# Mutations in a nanobody designed against a YcfA-like protein

The nanobody covered a surface of the YcfA-like protein made up of two strands, the turn between them, a further loop and parts of two helices. Every effect on binding described here came from a calculation on a computed structure, and nothing was measured.

Target sequence: MSNIPAVTGKKMISALKKAGFIVARVKGSHHFLIHSDGRRTVIPVHGKETIGKGLFAQILRDCELTVNEFIDLL

Starting nanobody sequence: EVQLVESGGGVVQPGGSLRLSCAASGFTVKNTILYWYRQAAGIERELIARIGSFGRTDYVDSVKGRFTISRDNSENTMYLQMNSLRAEDTGLYYCAKNQYIDWDEYITIWGQGTLVTVSS

Backbone model:
Amino acid sequence: MSNIPAVTGKKMISALKKAGFIVARVKGSHHFLIHSDGRRTVIPVHGKETIGKGLFAQILRDCELTVNEFIDLL
Amino acid sequence: EVQLVESGGGVVQPGGSLRLSCAASGFTVKNTILYWYRQAAGIERELIARIGSFGRTDYVDSVKGRFTISRDNSENTMYLQMNSLRAEDTGLYYCAKNQYIDWDEYITIWGQGTLVTVSS
């Protein structure tokens, strides 16, 4: 994986909302996001801490987005 | 109510072209992953094309280079442009989307289908 932005969970949630995701539930730091077309993912929010590379990749797979498509939402 | 309605099917000669339409209601096609399937007689429905949230497209090998999926957000409609049609493209064509039910479940919403017949 190359060209991955350093983003917080809060920033990632904000970007995904522009793609039609909504927060369905919050449990602890875990924010559960859903899309009306059945896509879903879980995003941890830990203040200023950025999402690790592995988790970032998994979130984009869940959302069926490329890195470049995600960057366009920032 | 979420609905999909296909149109544009018909009878065409081999090598001909058709454009199918999929009119959506109850949701917006913008930001929604959408699909085209087809079903030949006696065969299960086959996924043939997908358009992602941002317009990235994917096709099965049998239609690559001949079929183009697209959408028009202002008309809330998806299209399938079919060129260089062959006899084996004959079948019922369906548009589809998945619909969220709960965290563990979604269902697929289908249109009624539009018939494409390719015959000499």

Residues were numbered sequentially along each chain, without an antibody numbering scheme. In each round, mutations were made in the best binder so far, called the parent, and the variant was compared with it.

Round 1. With Ile33 to Thr in CDR1, predicted binding came out far weaker than for the parent. Ile33 had rested against target Arg39 and Glu64, with a backbone hydrogen bond to target Asp37. The variant could not be placed reliably on the target. Threonine is branched like isoleucine but smaller and more polar, which suggested that the site needed nonpolar bulk.

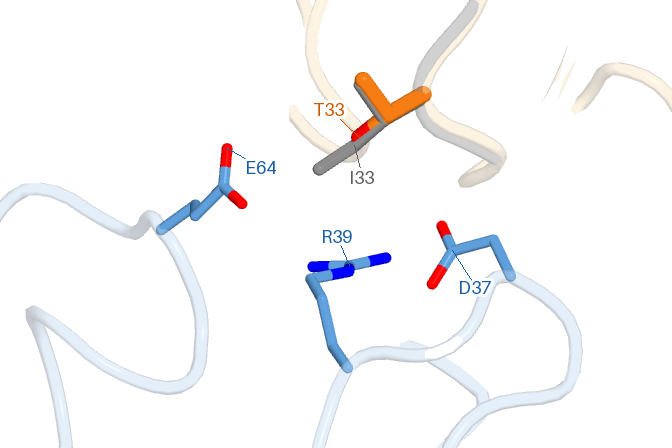
Ile33 to Thr, laid onto the parent's pose, with the old side chain gray, the new one orange and target Asp37, Arg39 and Glu64 blue. Each close-up shows one of several predicted models, with close polar atoms joined by dashes; only those that persist from model to model count as bonds in the text.

Round 2. Mutating Ile33 to Gly was predicted to compromise binding severely, and no dependable binding pose emerged. Glycine leaves no side chain to lie against target Arg39 and Glu64, and its flexibility may also have loosened the backbone that bonded to target Asp37.

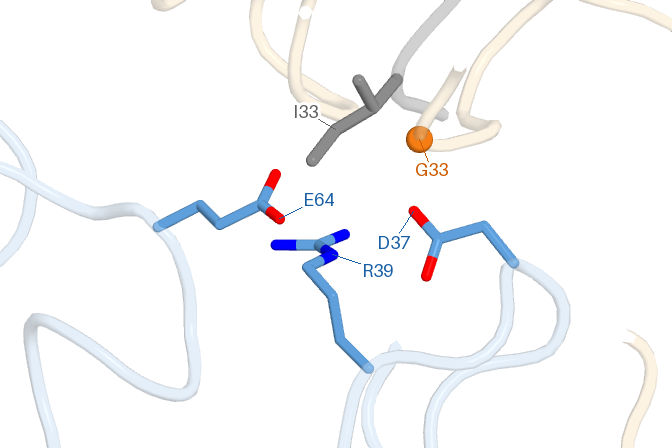
Ile33 to Gly, with target Asp37, Arg39 and Glu64.

Round 3. Carrying Ser53 to Asp in CDR2 and Gln99 to Met in CDR3, the binder was expected to bind less strongly. The serine's hydrogen bond to target Arg39 became a salt bridge, but the new carboxylate lay near the like charge of target Asp37, and binder Asn31 lost its backbone hydrogen bond to Arg39. Position 99 only grazed the target with either residue. Repulsion may have outweighed the salt bridge, although the mutations were not tested separately.

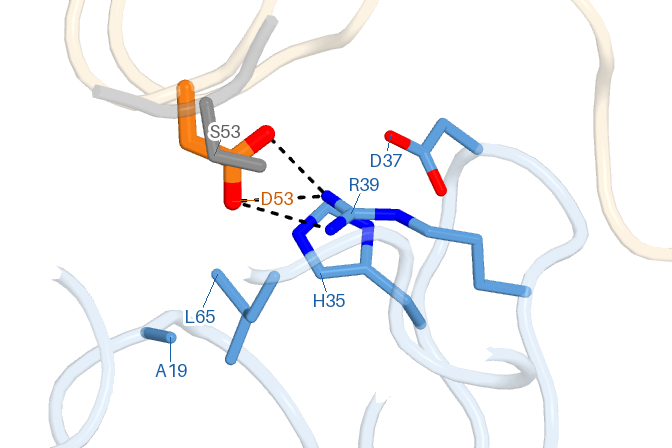
Ser53 to Asp, with target His35, Asp37, Arg39 and Leu65.

Round 4. Applied to the parent, Asn98 to Arg in CDR3 was roughly neutral for predicted binding. Both residues made only glancing contact with the target turn at Ser36 and Asp37, so the added positive charge found no salt bridge. Neighboring binder Lys97 gained a hydrogen bond to the backbone of target Ser36 without evident benefit, and the mutation was not kept.

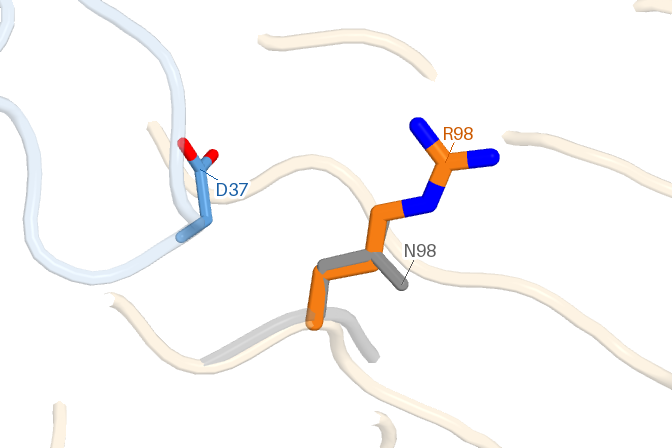
Asn98 to Arg, with target Asp37.

Round 5. For Trp103 to Glu in CDR3, the computed verdict was a large loss. The tryptophan had lain across the target strands, touching Phe32, Ile34, Arg40, Thr41 and Val42, while its backbone hydrogen-bonded to Arg40. The variant had no convincing position on the target. A smaller, charged side chain was presumably a poor cover for this largely hydrophobic patch.

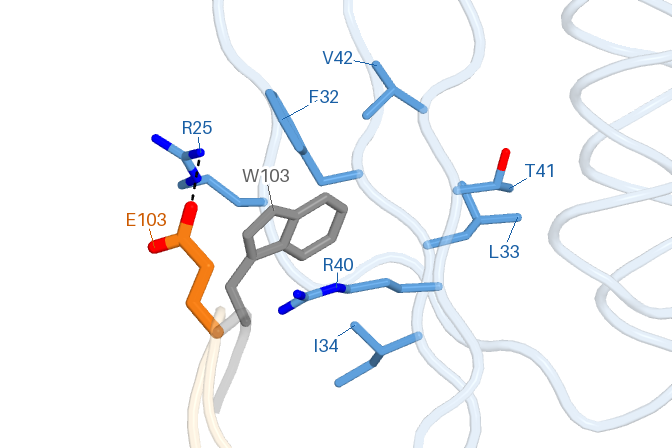
Trp103 to Glu, with target Phe32, Ile34, Arg40 and Val42.

Round 6. The Trp103 to Tyr variant looked like a far worse binder than the parent in the calculation. Although tyrosine kept an aromatic ring, the complex could not be modelled with confidence. The patch around target Phe32 and Ile34 appeared to need the breadth or shape of tryptophan's fused rings.

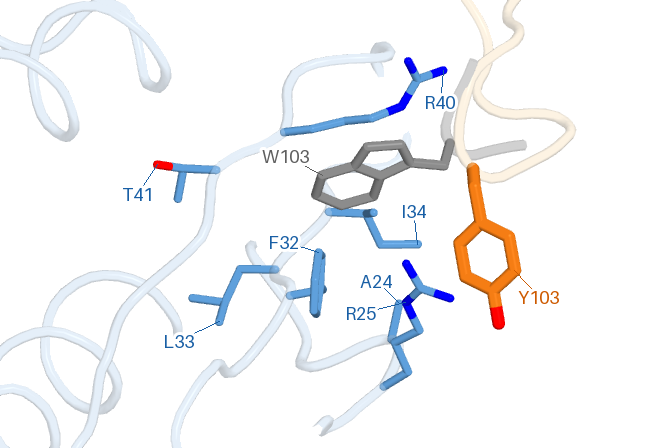
Trp103 to Tyr, with target Phe32, Ile34, Arg40 and Thr41.

Round 7. With Trp103 to Ile, modelled binding came out much weaker, and the binder's placement became uncertain. Isoleucine is hydrophobic, but its short, branched side chain probably could not span the target strands as the flat indole ring had.

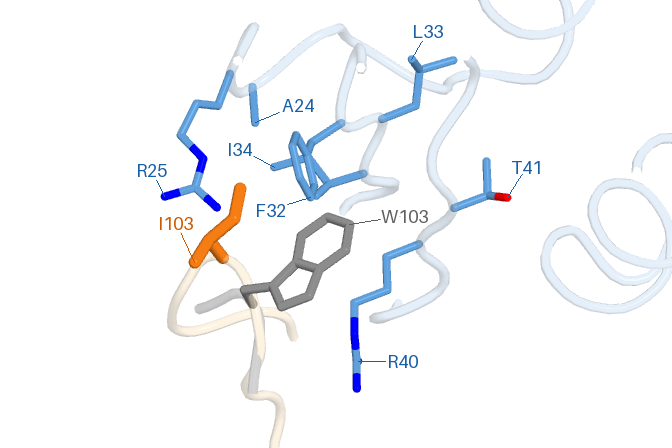
Trp103 to Ile, with target Phe32, Ile34, Arg40 and Thr41.

Round 8. Changing Ile33 to Asp was predicted to impair binding greatly. No trustworthy pose remained to show new contacts. In the parent's arrangement, aspartate would have replaced nonpolar packing with a negative charge near target Asp37 and Glu64, a likely penalty even with target Arg39 close by.

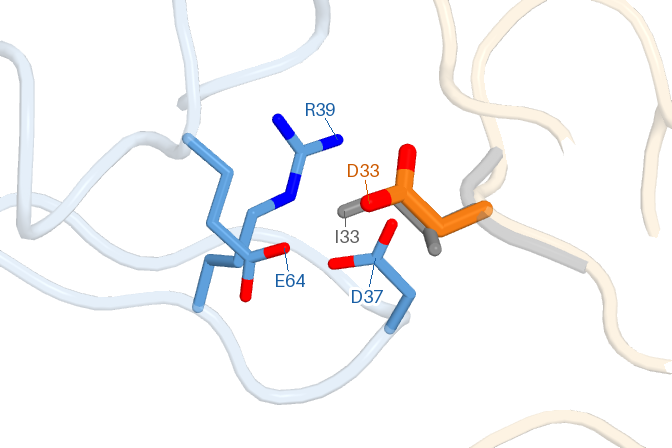
Ile33 to Asp, laid onto the parent's pose, with target Asp37, Arg39 and Glu64.

Round 9. Mutated from Trp103 to Met, the binder was expected to hold the target far less strongly, and it adopted no well-defined pose. Methionine is long and adaptable, but it apparently could not replace a broad, rigid ring over target Phe32, Ile34 and Val42.

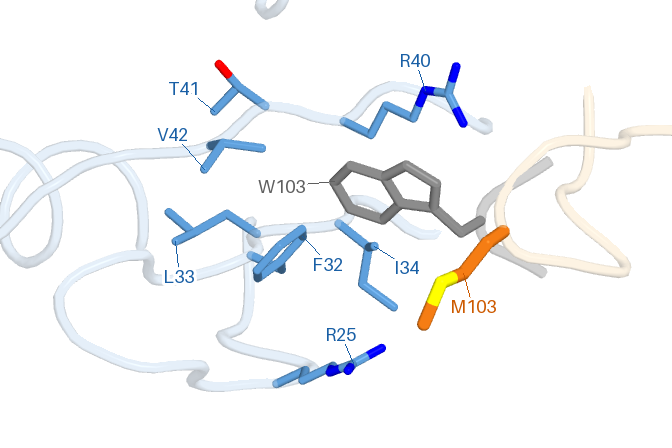
Trp103 to Met, laid onto the parent's pose, with target Phe32, Ile34, Arg40 and Val42.

Round 10. Applied together, Trp103 to Asp and Asp104 to Glu strongly disfavored predicted binding. The model gave no reliable complex. Binder Asp104 had only brushed target Arg40, and glutamate preserved its charge, so removal of the tryptophan was the likelier cause, though the pair did not isolate it. The starting design remained the parent.

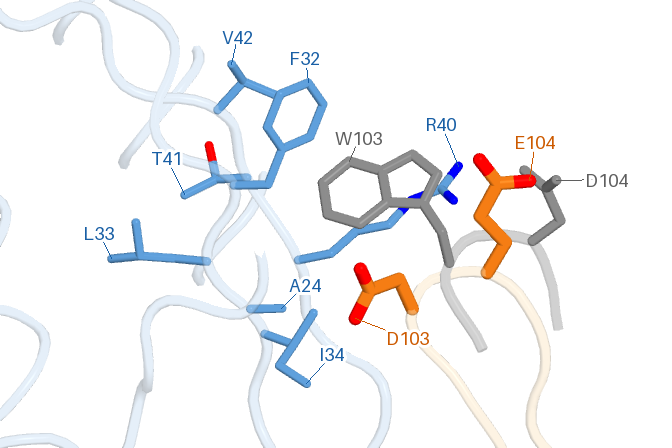
Trp103 to Asp and Asp104 to Glu, laid onto the parent's pose, with target Phe32, Ile34 and Arg40.

Round 11. For Asn31 to Tyr in CDR1, the computed verdict was a gain. Like the asparagine, the tyrosine sat against target Ala19 and made backbone hydrogen bonds to target His35 and Arg39. Elsewhere, binder Lys97 gained a hydrogen bond to the backbone of target Ser36, although that bond had brought no benefit in round 4. The ring may have covered the helix surface at Ala19 more fully, but the contacts did not settle this. The variant became the parent.

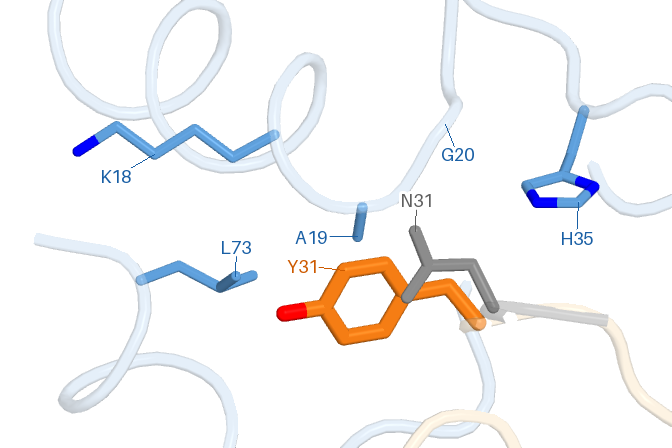
Asn31 to Tyr, with target Lys18, Ala19, His35 and Leu73.

Round 12. The Tyr31 to Gln variant was modelled as a worse binder than the parent. Glutamine kept the contact with target Ala19 and the backbone bonds, and added a hydrogen bond to the backbone of target Lys18, while binder Lys97 lost its bond to target Ser36. With both asparagine and glutamine ranking below tyrosine, a ring seemed to suit this site better than an amide. Tyr31 was retained.

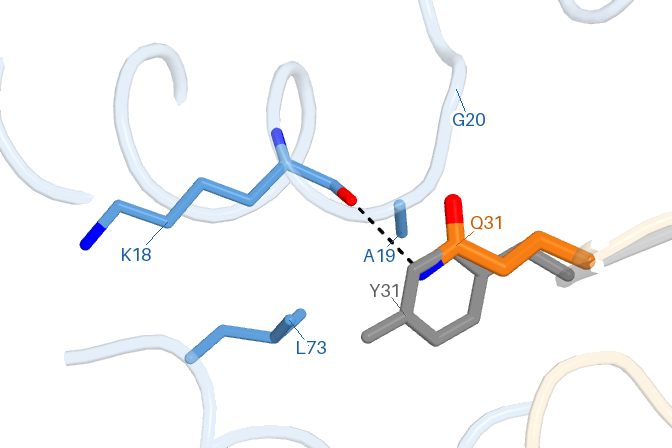
Tyr31 to Gln, with target Lys18, Ala19, Gly20 and Leu73.

Round 13. With Phe54 to Leu in CDR2, predicted binding came out stronger than for the parent. Phenylalanine had touched target Leu65, Glu69 and Leu73, whereas leucine met only the helix residues Glu69 and Leu73. No added contact explained the gain, but the smaller side chain may have fitted against the helix with less crowding. Leu54 was carried forward.

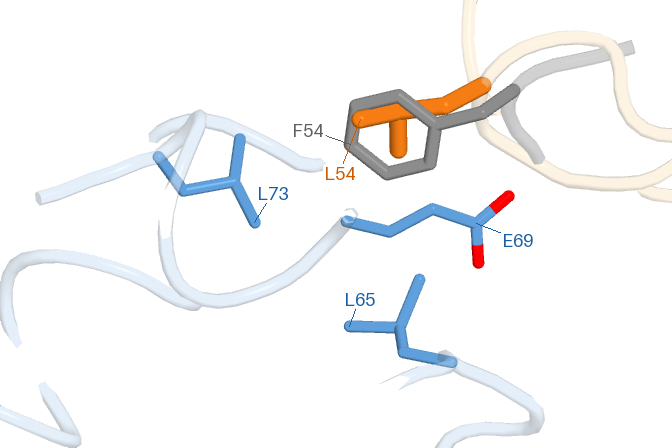
Phe54 to Leu, with target Leu65, Glu69 and Leu73.

Round 14. Combining Leu54 to Arg with Tyr100 to Thr in CDR3 was predicted to compromise binding severely. The variant could not be confidently positioned. Arginine would have brought a charge against target Leu73, and threonine removed a ring that had lain on target Ile34 and Ser36. Either change, or both, could have been responsible, and neither was kept.

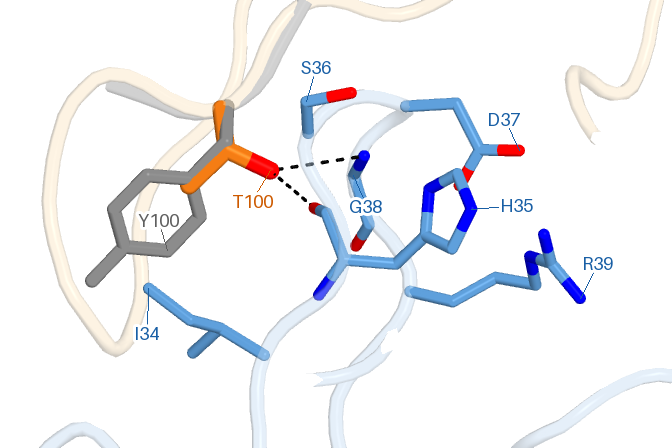
Tyr100 to Thr, with target Ile34, His35, Ser36 and Asp37.

Round 15. Carrying Arg50 to Lys in CDR2 and Tyr106 to Thr in CDR3, the binder was expected to bind more strongly. Lysine preserved the salt bridge to target Glu64. Tyr106 had scarcely reached target Gly38, whereas threonine hydrogen-bonded to target Arg40. That arginine also gained packing from binder Tyr100 and a backbone hydrogen bond from binder Asp102. The smaller residue may have let CDR3 close around Arg40, but neither mutation could be credited alone. Both passed into the parent.

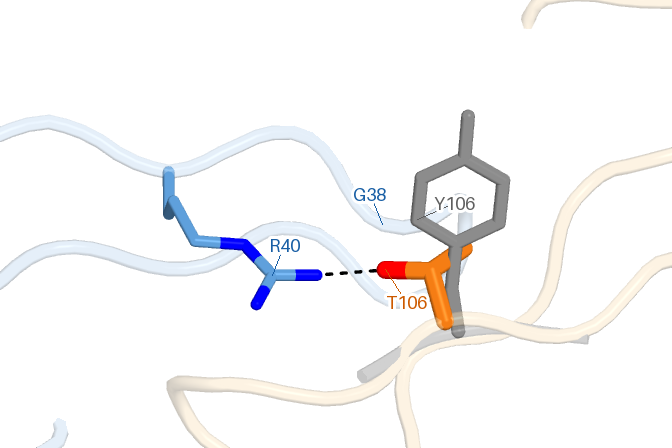
Tyr106 to Thr, with target Gly38 and Arg40.

Round 16. Applied to this parent, Trp103 to Tyr strongly disfavored computed binding. Where tryptophan had covered target Phe32, Ile34, Arg40 and Val42, tyrosine made no consistent contact. The hydrogen bonds from binder Lys97 to target Ser36 and from binder Asp102 to target Arg40 also disappeared, suggesting that the tryptophan helped seat the rest of CDR3.

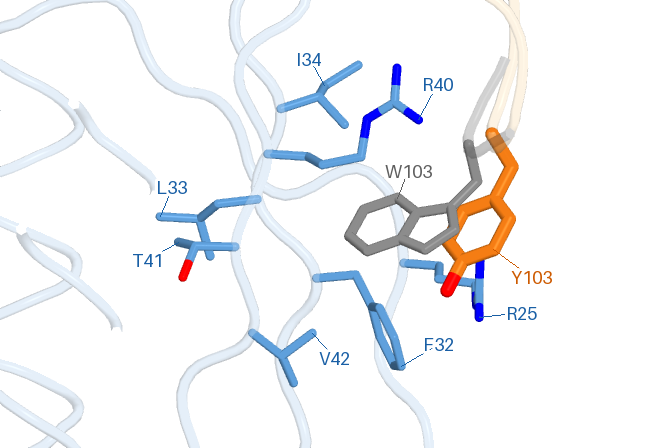
Trp103 to Tyr, with target Phe32, Ile34, Arg40 and Val42.

Round 17. For Ser53 to Gln with Tyr100 to Trp, the predicted verdict was a large loss. Glutamine kept the hydrogen bond to target Arg39, pressed against Arg39 and Leu65, and bonded to the target backbone at Cys63 and Glu64. Trp100 still met target Ile34 and Ser36 but touched Gly38 in place of Arg40. Binder Lys97 and Asp102 lost their hydrogen bonds to the target, and binder Trp103 lost contact with target Val42. One or both of the larger residues may have won local contacts at the cost of displacing CDR3.

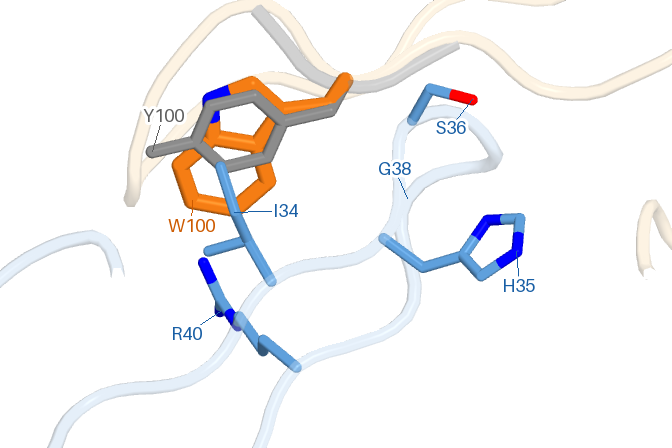
Tyr100 to Trp, with target Ile34, Ser36, Gly38 and Arg40.

Round 18. The Tyr100 to Ser variant looked like a worse binder than the parent in the model. Serine still touched target Ser36 and kept the backbone-to-backbone hydrogen bond with it, but no longer reached target Ile34 or Arg40. Binder Lys97 lost its hold on target Ser36 and Asp37, and binder Trp103 its contact with target Val42. The tyrosine ring therefore seemed to support its neighbors as well as covering the strands.

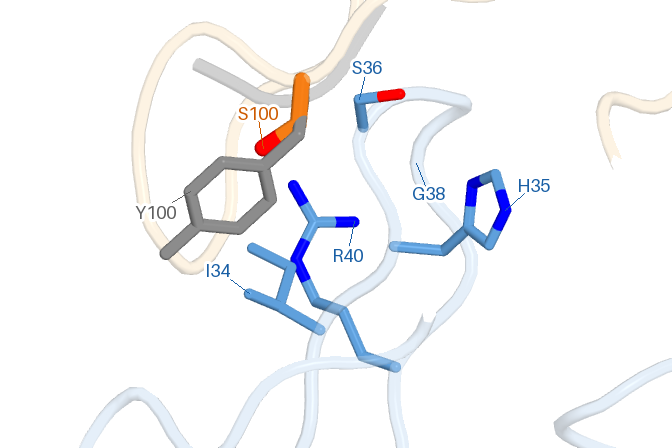
Tyr100 to Ser, with target Ile34, Ser36, Gly38 and Arg40.

Round 19. With Ile33 to Thr and Thr106 to Ser, predicted binding came out far weaker than for the parent, and no credible pose was found. Serine retained a hydroxyl that might have bonded to target Arg40 as Thr106 had. Reduced packing against target Arg39 and Glu64 was the likelier cause, since Ile33 to Thr alone had given a large loss in round 1, but the effect of Ser106 remained unknown.

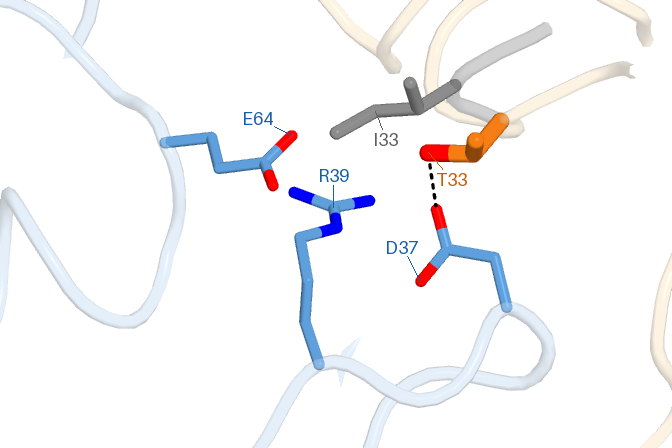
Ile33 to Thr, with target Asp37, Arg39 and Glu64.

The best design overall came from round 15. It differed from the start by Asn31 to Tyr, Arg50 to Lys, Phe54 to Leu and Tyr106 to Thr. It was predicted to bind far better than the start, and its interface was modelled with confidence.

Final nanobody sequence: EVQLVESGGGVVQPGGSLRLSCAASGFTVKYTILYWYRQAAGIERELIAKIGSLGRTDYVDSVKGRFTISRDNSENTMYLQMNSLRAEDTGLYYCAKNQYIDWDETITIWGQGTLVTVSS

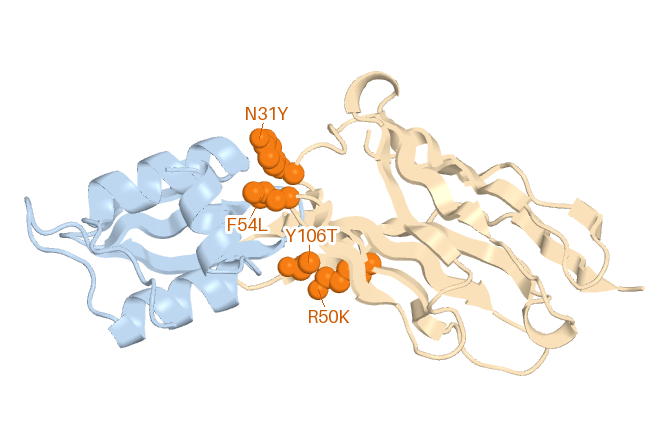
The whole final complex, with the target pale blue, the binder pale orange and the side chains that differ from the start as orange spheres.

Taken together, the predictions favored a binder anchored by Trp103 and Ile33. The target's strand patch of Phe32, Ile34, Arg40 and Val42 called for tryptophan, and every aromatic, aliphatic or acidic substitute tried gave a large predicted loss. Against target Arg39 and Glu64, nonpolar isoleucine was strongly preferred to threonine, glycine or aspartate. Tyrosine was favored at binder position 100, over target Ile34, Ser36 and Arg40, and at position 31, over target Lys18 and Ala19. At position 54, leucine suited the target helix better than phenylalanine.

Around this packing, the favored design paired binder Lys50 and Arg56 with target Glu64 and Glu69, although Arg56 was never varied. It also offered the small hydroxyl side chains of Ser53 and Thr106 to target Arg39 and Arg40. The predictions argued against shrinking the anchors and, less directly, against placing acidic residues near target Asp37 or enlarging binder positions 53 and 100 together. Added hydrogen bonds or salt bridges did not improve predicted binding in variants that lost established contacts elsewhere.